Designing a minibinder against a DUF3168 protein

The starting design is a 67-residue minibinder that lays two helices across a mostly helical patch of a DUF3168 domain-containing protein from Sphingomonadaceae.

Target sequence: MSGADVVTGSDIIGALLRGYEPLTRFVPSDRIKAGRLGTTPLPALVITMISSVDRQTLKRGRMVRRTDRISVTVRAESHRDRKFAIRLIRLACADRTGRIAGAERVSVLTAGKGPEVDGPADSFEQAQDFKVSFDEPAF

Starting design: QSLSPAEYRARRDAIYDLANDYFDEVDEIREEAREEAGGEMSEEEREELERRLDEAYQEFLRALRAV

Folding the sequences together gives this model.
Amino acid sequence: MSGADVVTGSDIIGALLRGYEPLTRFVPSDRIKAGRLGTTPLPALVITMISSVDRQTLKRGRMVRRTDRISVTVRAESHRDRKFAIRLIRLACADRTGRIAGAERVSVLTAGKGPEVDGPADSFEQAQDFKVSFDEPAF
Amino acid sequence: QSLSPAEYRARRDAIYDLANDYFDEVDEIREEAREEAGGEMSEEEREELERRLDEAYQEFLRALRAV
């Protein structure tokens, strides 16, 4: 609940984004935020958990399969920057598998893009969604 | 360091050009691998593909770091 000992889909996505150097050269790591962008210099990304679902089996008890729907929102100064950032985000995260951010059996799939919209101060926004599945210790 | 608006845009354009060249190279490498395999890839073919992709990525990173 506090986040210190529990890995979330947001933690997994954050690790993938910050670990993909082409992205961090375009969007510095200190502009990749969780929850809220505020007045972060552009281009910037915000990672938001949209939903979380556990698929629990009665016979195992030790591990549950968890799927988090995570949205990564770009805020950029131009349409071109927005489009380029979305492409880098997809390259960093899509189809990743394995052990990531301490979570086991991670699987990341794209789950659609949001609309291209205007943001504050005539900025350009769009979200790329992912479904992040992983094993979580039961309890 | 502070760059003029024009200098900033030029640097950003260089990053775009490098990235697009890299994307094209990856597409070419993958297409060649598919043509050579003709079907399901052998382990040797997958290893060679991975090596070529990694080499292309490392070249891309070196170029990015010089911008």

On the binder's first helix, Ile15, Tyr16, Ala19 and Phe23 gather around target Phe84, with salt bridges nearby. The second helix covers target Pro22. All structures and outcomes here are computed predictions, plausible but untested by experiment.

What happens on changing binder tyrosine 16 to tryptophan and leucine 61 to histidine? The modelled interaction gets much weaker. Tyr16 originally lies against target Phe26, Arg80 and Phe84 and hydrogen bonds to Asp81, while Leu61 meets target Glu21 and Pro22. The variant cannot be placed reliably, and either the larger ring or the more polar histidine could be responsible.

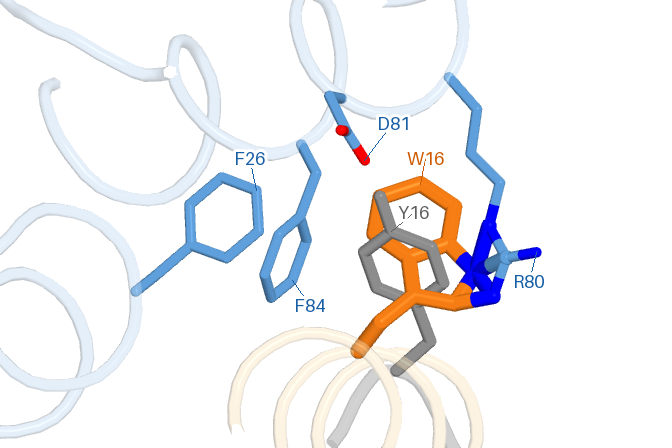
Tyrosine 16 (gray) to tryptophan (orange), with target Phe26, Arg80, Asp81 and Phe84 in blue. The close-ups each come from a single predicted structure, whose polar contacts are dashed; the text counts only contacts that most of the models share.

How does phenylalanine 60 to threonine fare? It weakens the modelled interaction, leaving the binder's position uncertain. Phe60 rests on target Pro22, and a small polar side chain probably cannot cover the proline as an aromatic ring does.

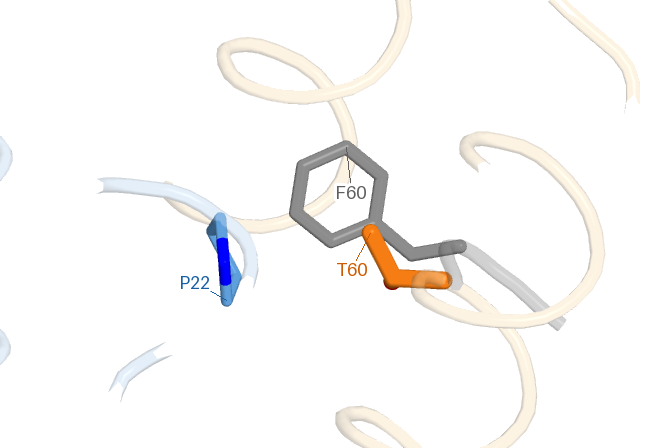
Phenylalanine 60 to threonine, beside target Pro22.

What about phenylalanine 23 to tyrosine with leucine 61 to glutamate? The modelled interaction is far weaker, with no dependable pose. Phe23 normally contacts target Phe84, Arg87 and Leu91. A hydroxyl may be costly to bury there, or the new glutamate may repel target Glu21.

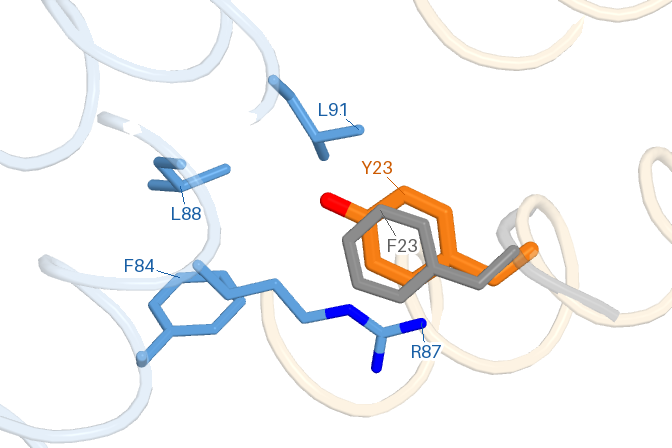
Phenylalanine 23 to tyrosine, overlaid on the earlier pose near target Phe84, Arg87 and Leu91.

And if phenylalanine 23 to tyrosine comes with tyrosine 16 to leucine? Again the modelled interaction weakens sharply, and the placement is unclear. Leucine cannot supply Tyr16's hydrogen bond to target Asp81, although the trial does not separate this from the added hydroxyl at binder position 23.

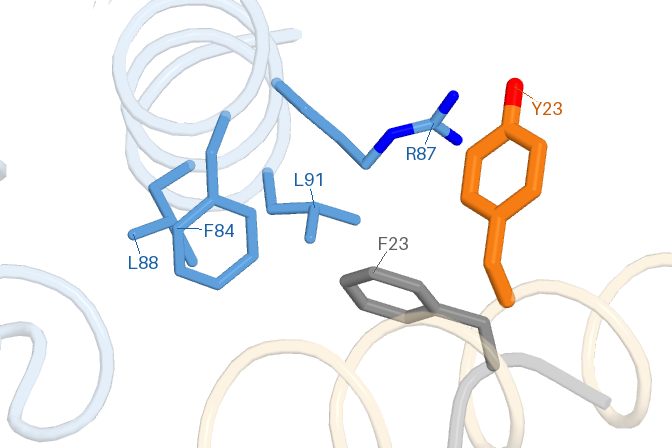
Phenylalanine 23 to tyrosine, with target Phe84, Arg87, Leu88 and Leu91.

What does phenylalanine 23 to glutamine do alone? It makes the modelled interaction much weaker. No trustworthy pose emerges, but the result suggests that the hydrophobic surface of target Phe84 and Leu91 suits a nonpolar ring better than an amide.

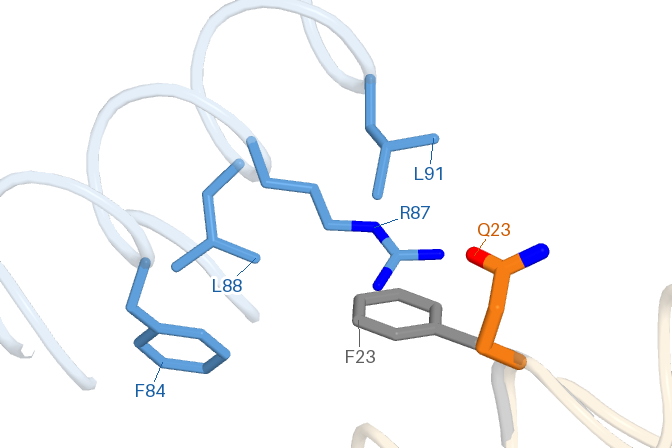
Phenylalanine 23 to glutamine, overlaid on the earlier pose near target Phe84, Arg87 and Leu91.

What follows from arginine 65 to aspartate? The modelled interaction falls off steeply, and the binder finds no clear seat. Arg65 forms a salt bridge with target Glu21 but also sits near the positive target Arg25. Reversing its charge probably costs more at the glutamate than it gains at the arginine.

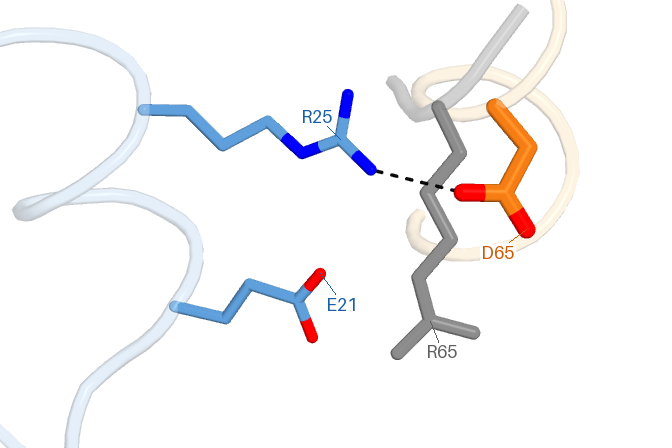
Arginine 65 to aspartate, near target Glu21 and Arg25.

How do phenylalanine 60 to arginine and arginine 65 to glutamine fare together? They leave the modelled interaction far weaker and the pose unresolved. One edit puts a charge where a ring covers target Pro22, and the other removes the charge paired with target Glu21. Either could hurt.

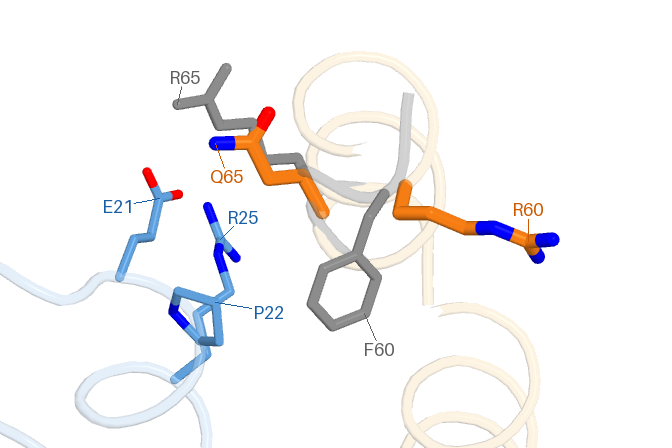
Phenylalanine 60 to arginine and arginine 65 to glutamine, overlaid on the earlier pose by target Glu21, Pro22 and Arg25.

What of tyrosine 57 to phenylalanine with arginine 65 to methionine? A much weaker modelled interaction results, without a reliable placement. Tyr57 leans on target Tyr20 and Pro22, and phenylalanine keeps the ring but drops the hydroxyl. That may matter, as may methionine's inability to form a salt bridge with target Glu21.

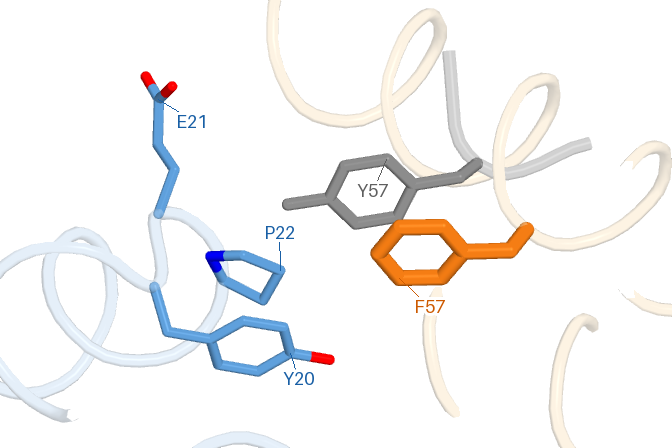
Tyrosine 57 to phenylalanine, with target Tyr20, Glu21 and Pro22.

Where do tyrosine 16 to valine and leucine 61 to phenylalanine lead? The modelled interaction weakens greatly. With the pose in doubt, the reasons are guesses: valine is short and less suited to helices, and phenylalanine may crowd target Glu21 and Pro22. The starting design remains the running best.

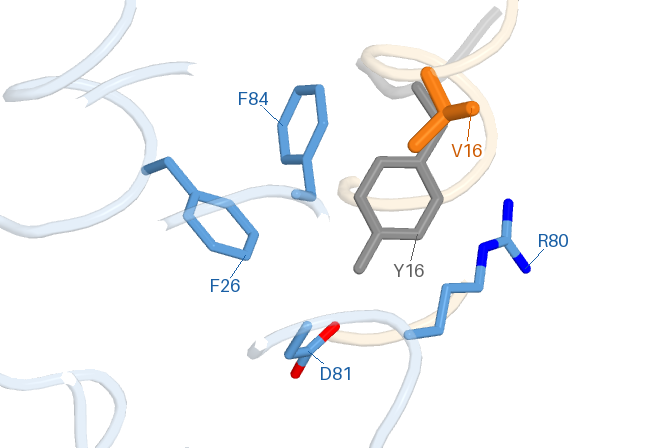
Tyrosine 16 to valine, overlaid on the earlier pose near target Phe26, Arg80, Asp81 and Phe84.

What does arginine 12 to lysine do? The modelled interaction gets stronger, and the edit joins the running best. Like the arginine, Lys12 touches target Phe26 and pairs with target Asp81, but it adds a salt bridge to target Glu77. Its compact charged tip may fit better between these acids.

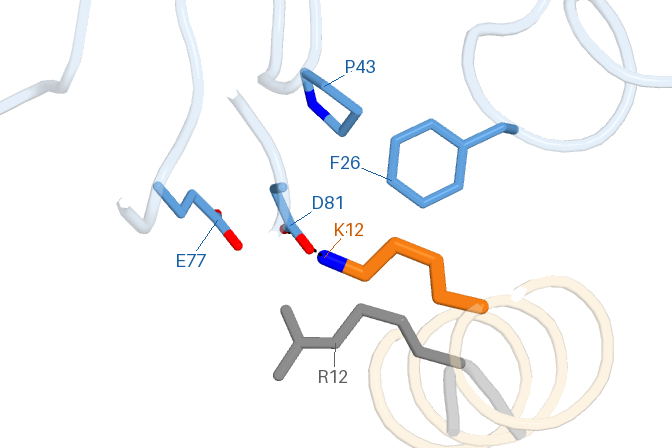
Arginine 12 to lysine, with target Phe26, Pro43, Glu77 and Asp81.

How does this design respond to aspartate 13 to glutamine with phenylalanine 60 to threonine? Its modelled interaction becomes far weaker and its placement uncertain. Neutral glutamine cannot keep Asp13's salt bridge to target Arg80. However, the threonine is unfavorable alone in the starting design, so the bridge's share is unknown.

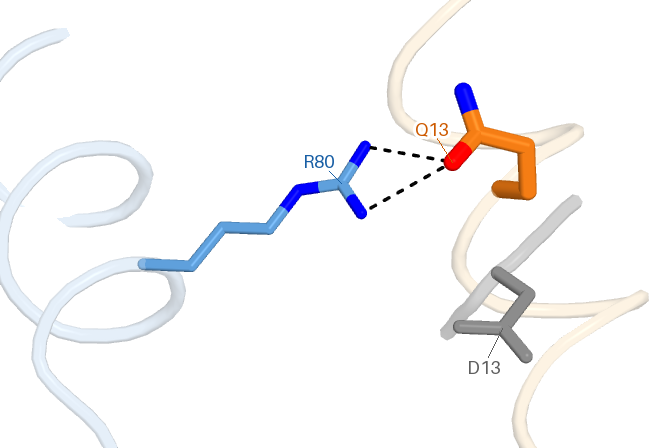
Aspartate 13 to glutamine, beside target Arg80.

What comes of glutamine 1 to serine with arginine 11 to leucine? The pair strengthens the modelled interaction, and both are carried forward. Binder position 1 makes no lasting contact either way. Arg11 sits close to target Arg25, whereas Leu11 only grazes it, and the backbones of binder Leu64 and Val67 now hydrogen bond to that arginine. Relief of charge repulsion is a likely reason, though neither edit is tested alone.

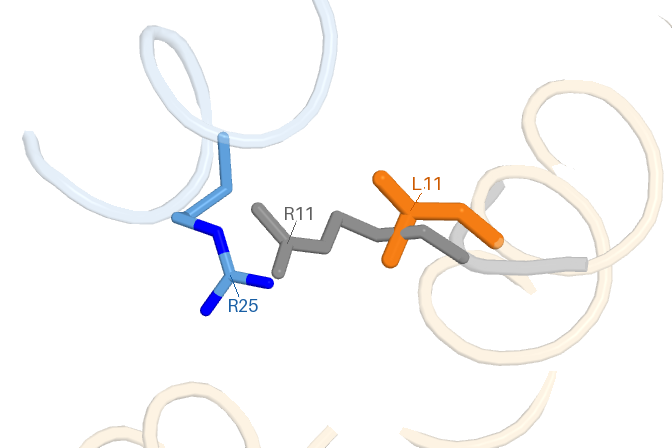
Arginine 11 to leucine, beside target Arg25.

What about tyrosine 8 to methionine with phenylalanine 60 to glutamate? The modelled interaction is much weaker, with no settled pose. In the running best, Tyr8 hydrogen bonds to the target's Phe26 backbone and Arg31, and lies against its Arg31 and Pro43. Methionine lacks both ring and hydroxyl, while glutamate probably makes a poor cover for target Pro22.

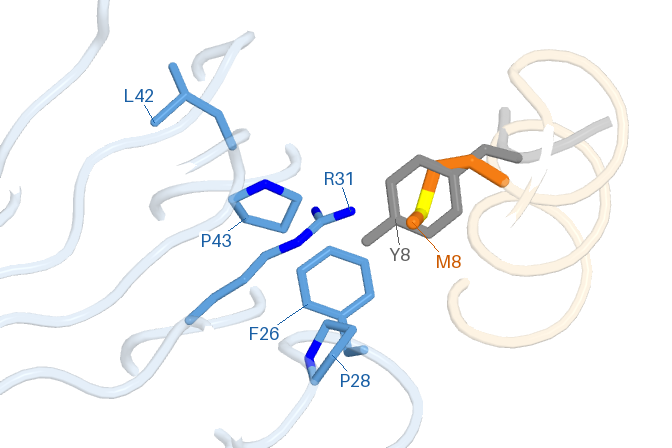
Tyrosine 8 to methionine, overlaid on the earlier pose near target Phe26, Pro28, Arg31 and Pro43.

What happens with alanine 19 to glycine and leucine 64 to valine? The modelled interaction grows stronger, and both enter the running best. Gly19 gives up most of alanine's contact with target Phe84. Val64 keeps the contact with target Pro22 and the backbone bond to target Arg25, and also meets target Glu21.

Elsewhere, binder Tyr8 and Leu11 settle against target Pro28 and Arg25, respectively. Tyr8 loses its hydrogen bond to target Arg31, Lys12 its bridge to target Glu77, and Leu61 its contact with target Glu21. Smaller side chains may let the helices reseat, but these mixed changes offer no single explanation.

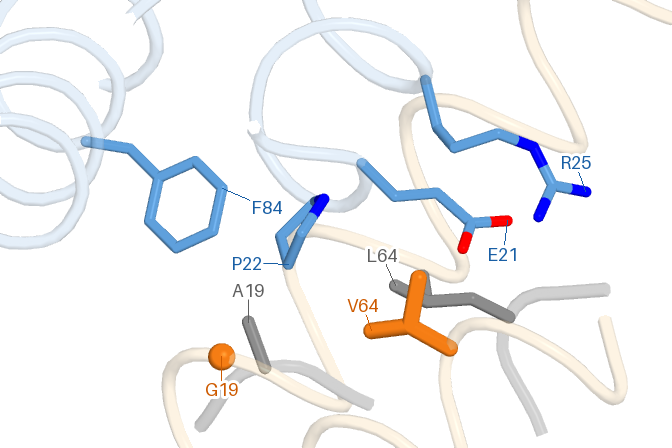
Leucine 64 to valine and alanine 19 to glycine, with target Glu21, Pro22, Arg25 and Phe84.

How do leucine 11 to tyrosine and arginine 65 to asparagine compare with that? They weaken the modelled interaction greatly. Tyr11 only brushes target Arg25, where leucine sits snugly, and the short, neutral Asn65 loses the salt bridge to target Glu21. Both losses may contribute.

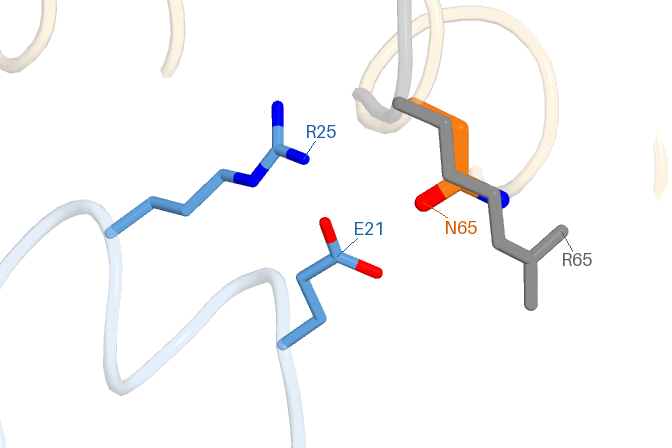
Arginine 65 to asparagine, near target Glu21 and Arg25.

What is the effect of alanine 10 to arginine with asparagine 20 to tyrosine? The modelled interaction gets much weaker. Binder position 10 has no consistent contact before or after, while Tyr20 rests on target Phe84, which asparagine hardly reaches. The second helix gains packing too, but binder Tyr57 loses a hydrogen bond to target Tyr20. The contacts do not readily explain so large a drop.

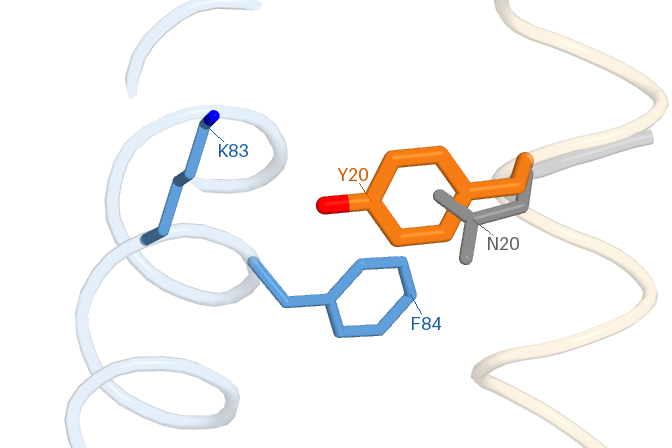
Asparagine 20 to tyrosine, beside target Lys83 and Phe84.

And aspartate 54 to asparagine? The modelled interaction is about the same, so the running best stays. Neither side chain holds a contact with the target, which may explain the tolerance, although binder Tyr8 slips off target Pro43.

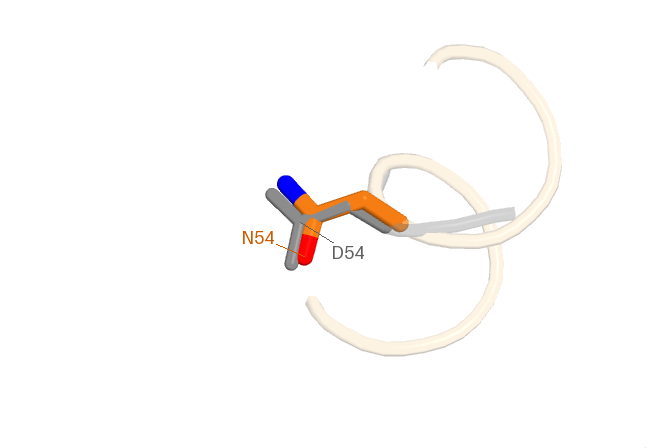
Aspartate 54 to asparagine, with no target residue near enough to draw.

What do tyrosine 8 to tryptophan and valine 67 to isoleucine bring? A far weaker modelled interaction follows. Trp8 still touches target Pro28 but loses the target's Arg31 and Pro43, along with the hydrogen bond to its Phe26 backbone. Ile67 lacks valine's backbone bond to target Arg25. Either larger side chain may disturb the fit.

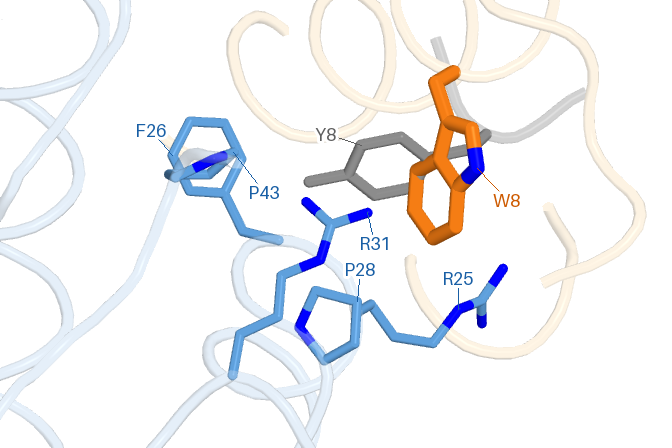
Tyrosine 8 to tryptophan, with target Arg25, Phe26, Pro28, Arg31 and Pro43.

The best design overall carries glutamine 1 to serine, arginine 11 to leucine, arginine 12 to lysine, alanine 19 to glycine and leucine 64 to valine. Its modelled interaction is much stronger than the starting design's, and its interface is predicted with confidence.

Final design: SSLSPAEYRALKDAIYDLGNDYFDEVDEIREEAREEAGGEMSEEEREELERRLDEAYQEFLRAVRAV

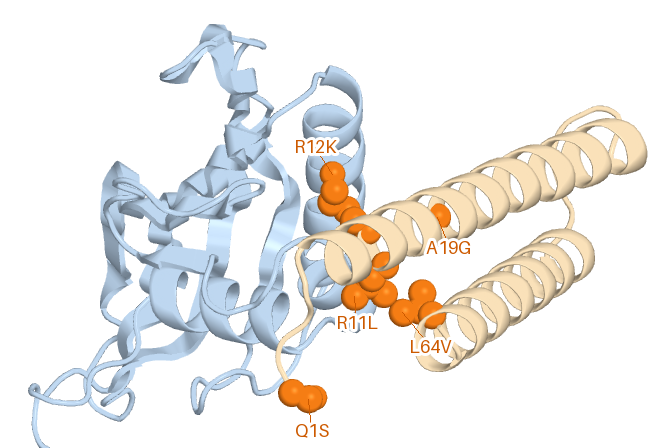
The final complex, with the target pale blue, the binder pale orange and side chains that differ from the start as orange spheres.

The predictions favor a binder that covers two hydrophobic patches. Binder Ile15, Tyr16 and Phe23 surround target Phe84, with Tyr22 and Phe23 on target Leu91. Binder Phe60, Leu61 and Val64 cover target Pro22. At the edges, tyrosines offer both a ring and a hydrogen bond: Tyr8 bonds to the backbone of target Phe26, and Tyr57 to target Tyr20.

The favored charges complement the target's, with binder Lys12, Asp13 and Arg65 facing target Asp81, Arg80 and Glu21, respectively. Target Arg25 appears best served by neutral binder Leu11 and by backbone hydrogen bonds from binder positions 64 and 67.

The clearest things to avoid are polar replacements for binder Phe23 or Phe60 and a negative charge at binder position 65. Paired edits also argue, less directly, against replacing binder Tyr8, Tyr16 or Leu61, or neutralizing Arg65. Extra bulk is no sure gain, since the predictions prefer the smaller pair at binder positions 19 and 64.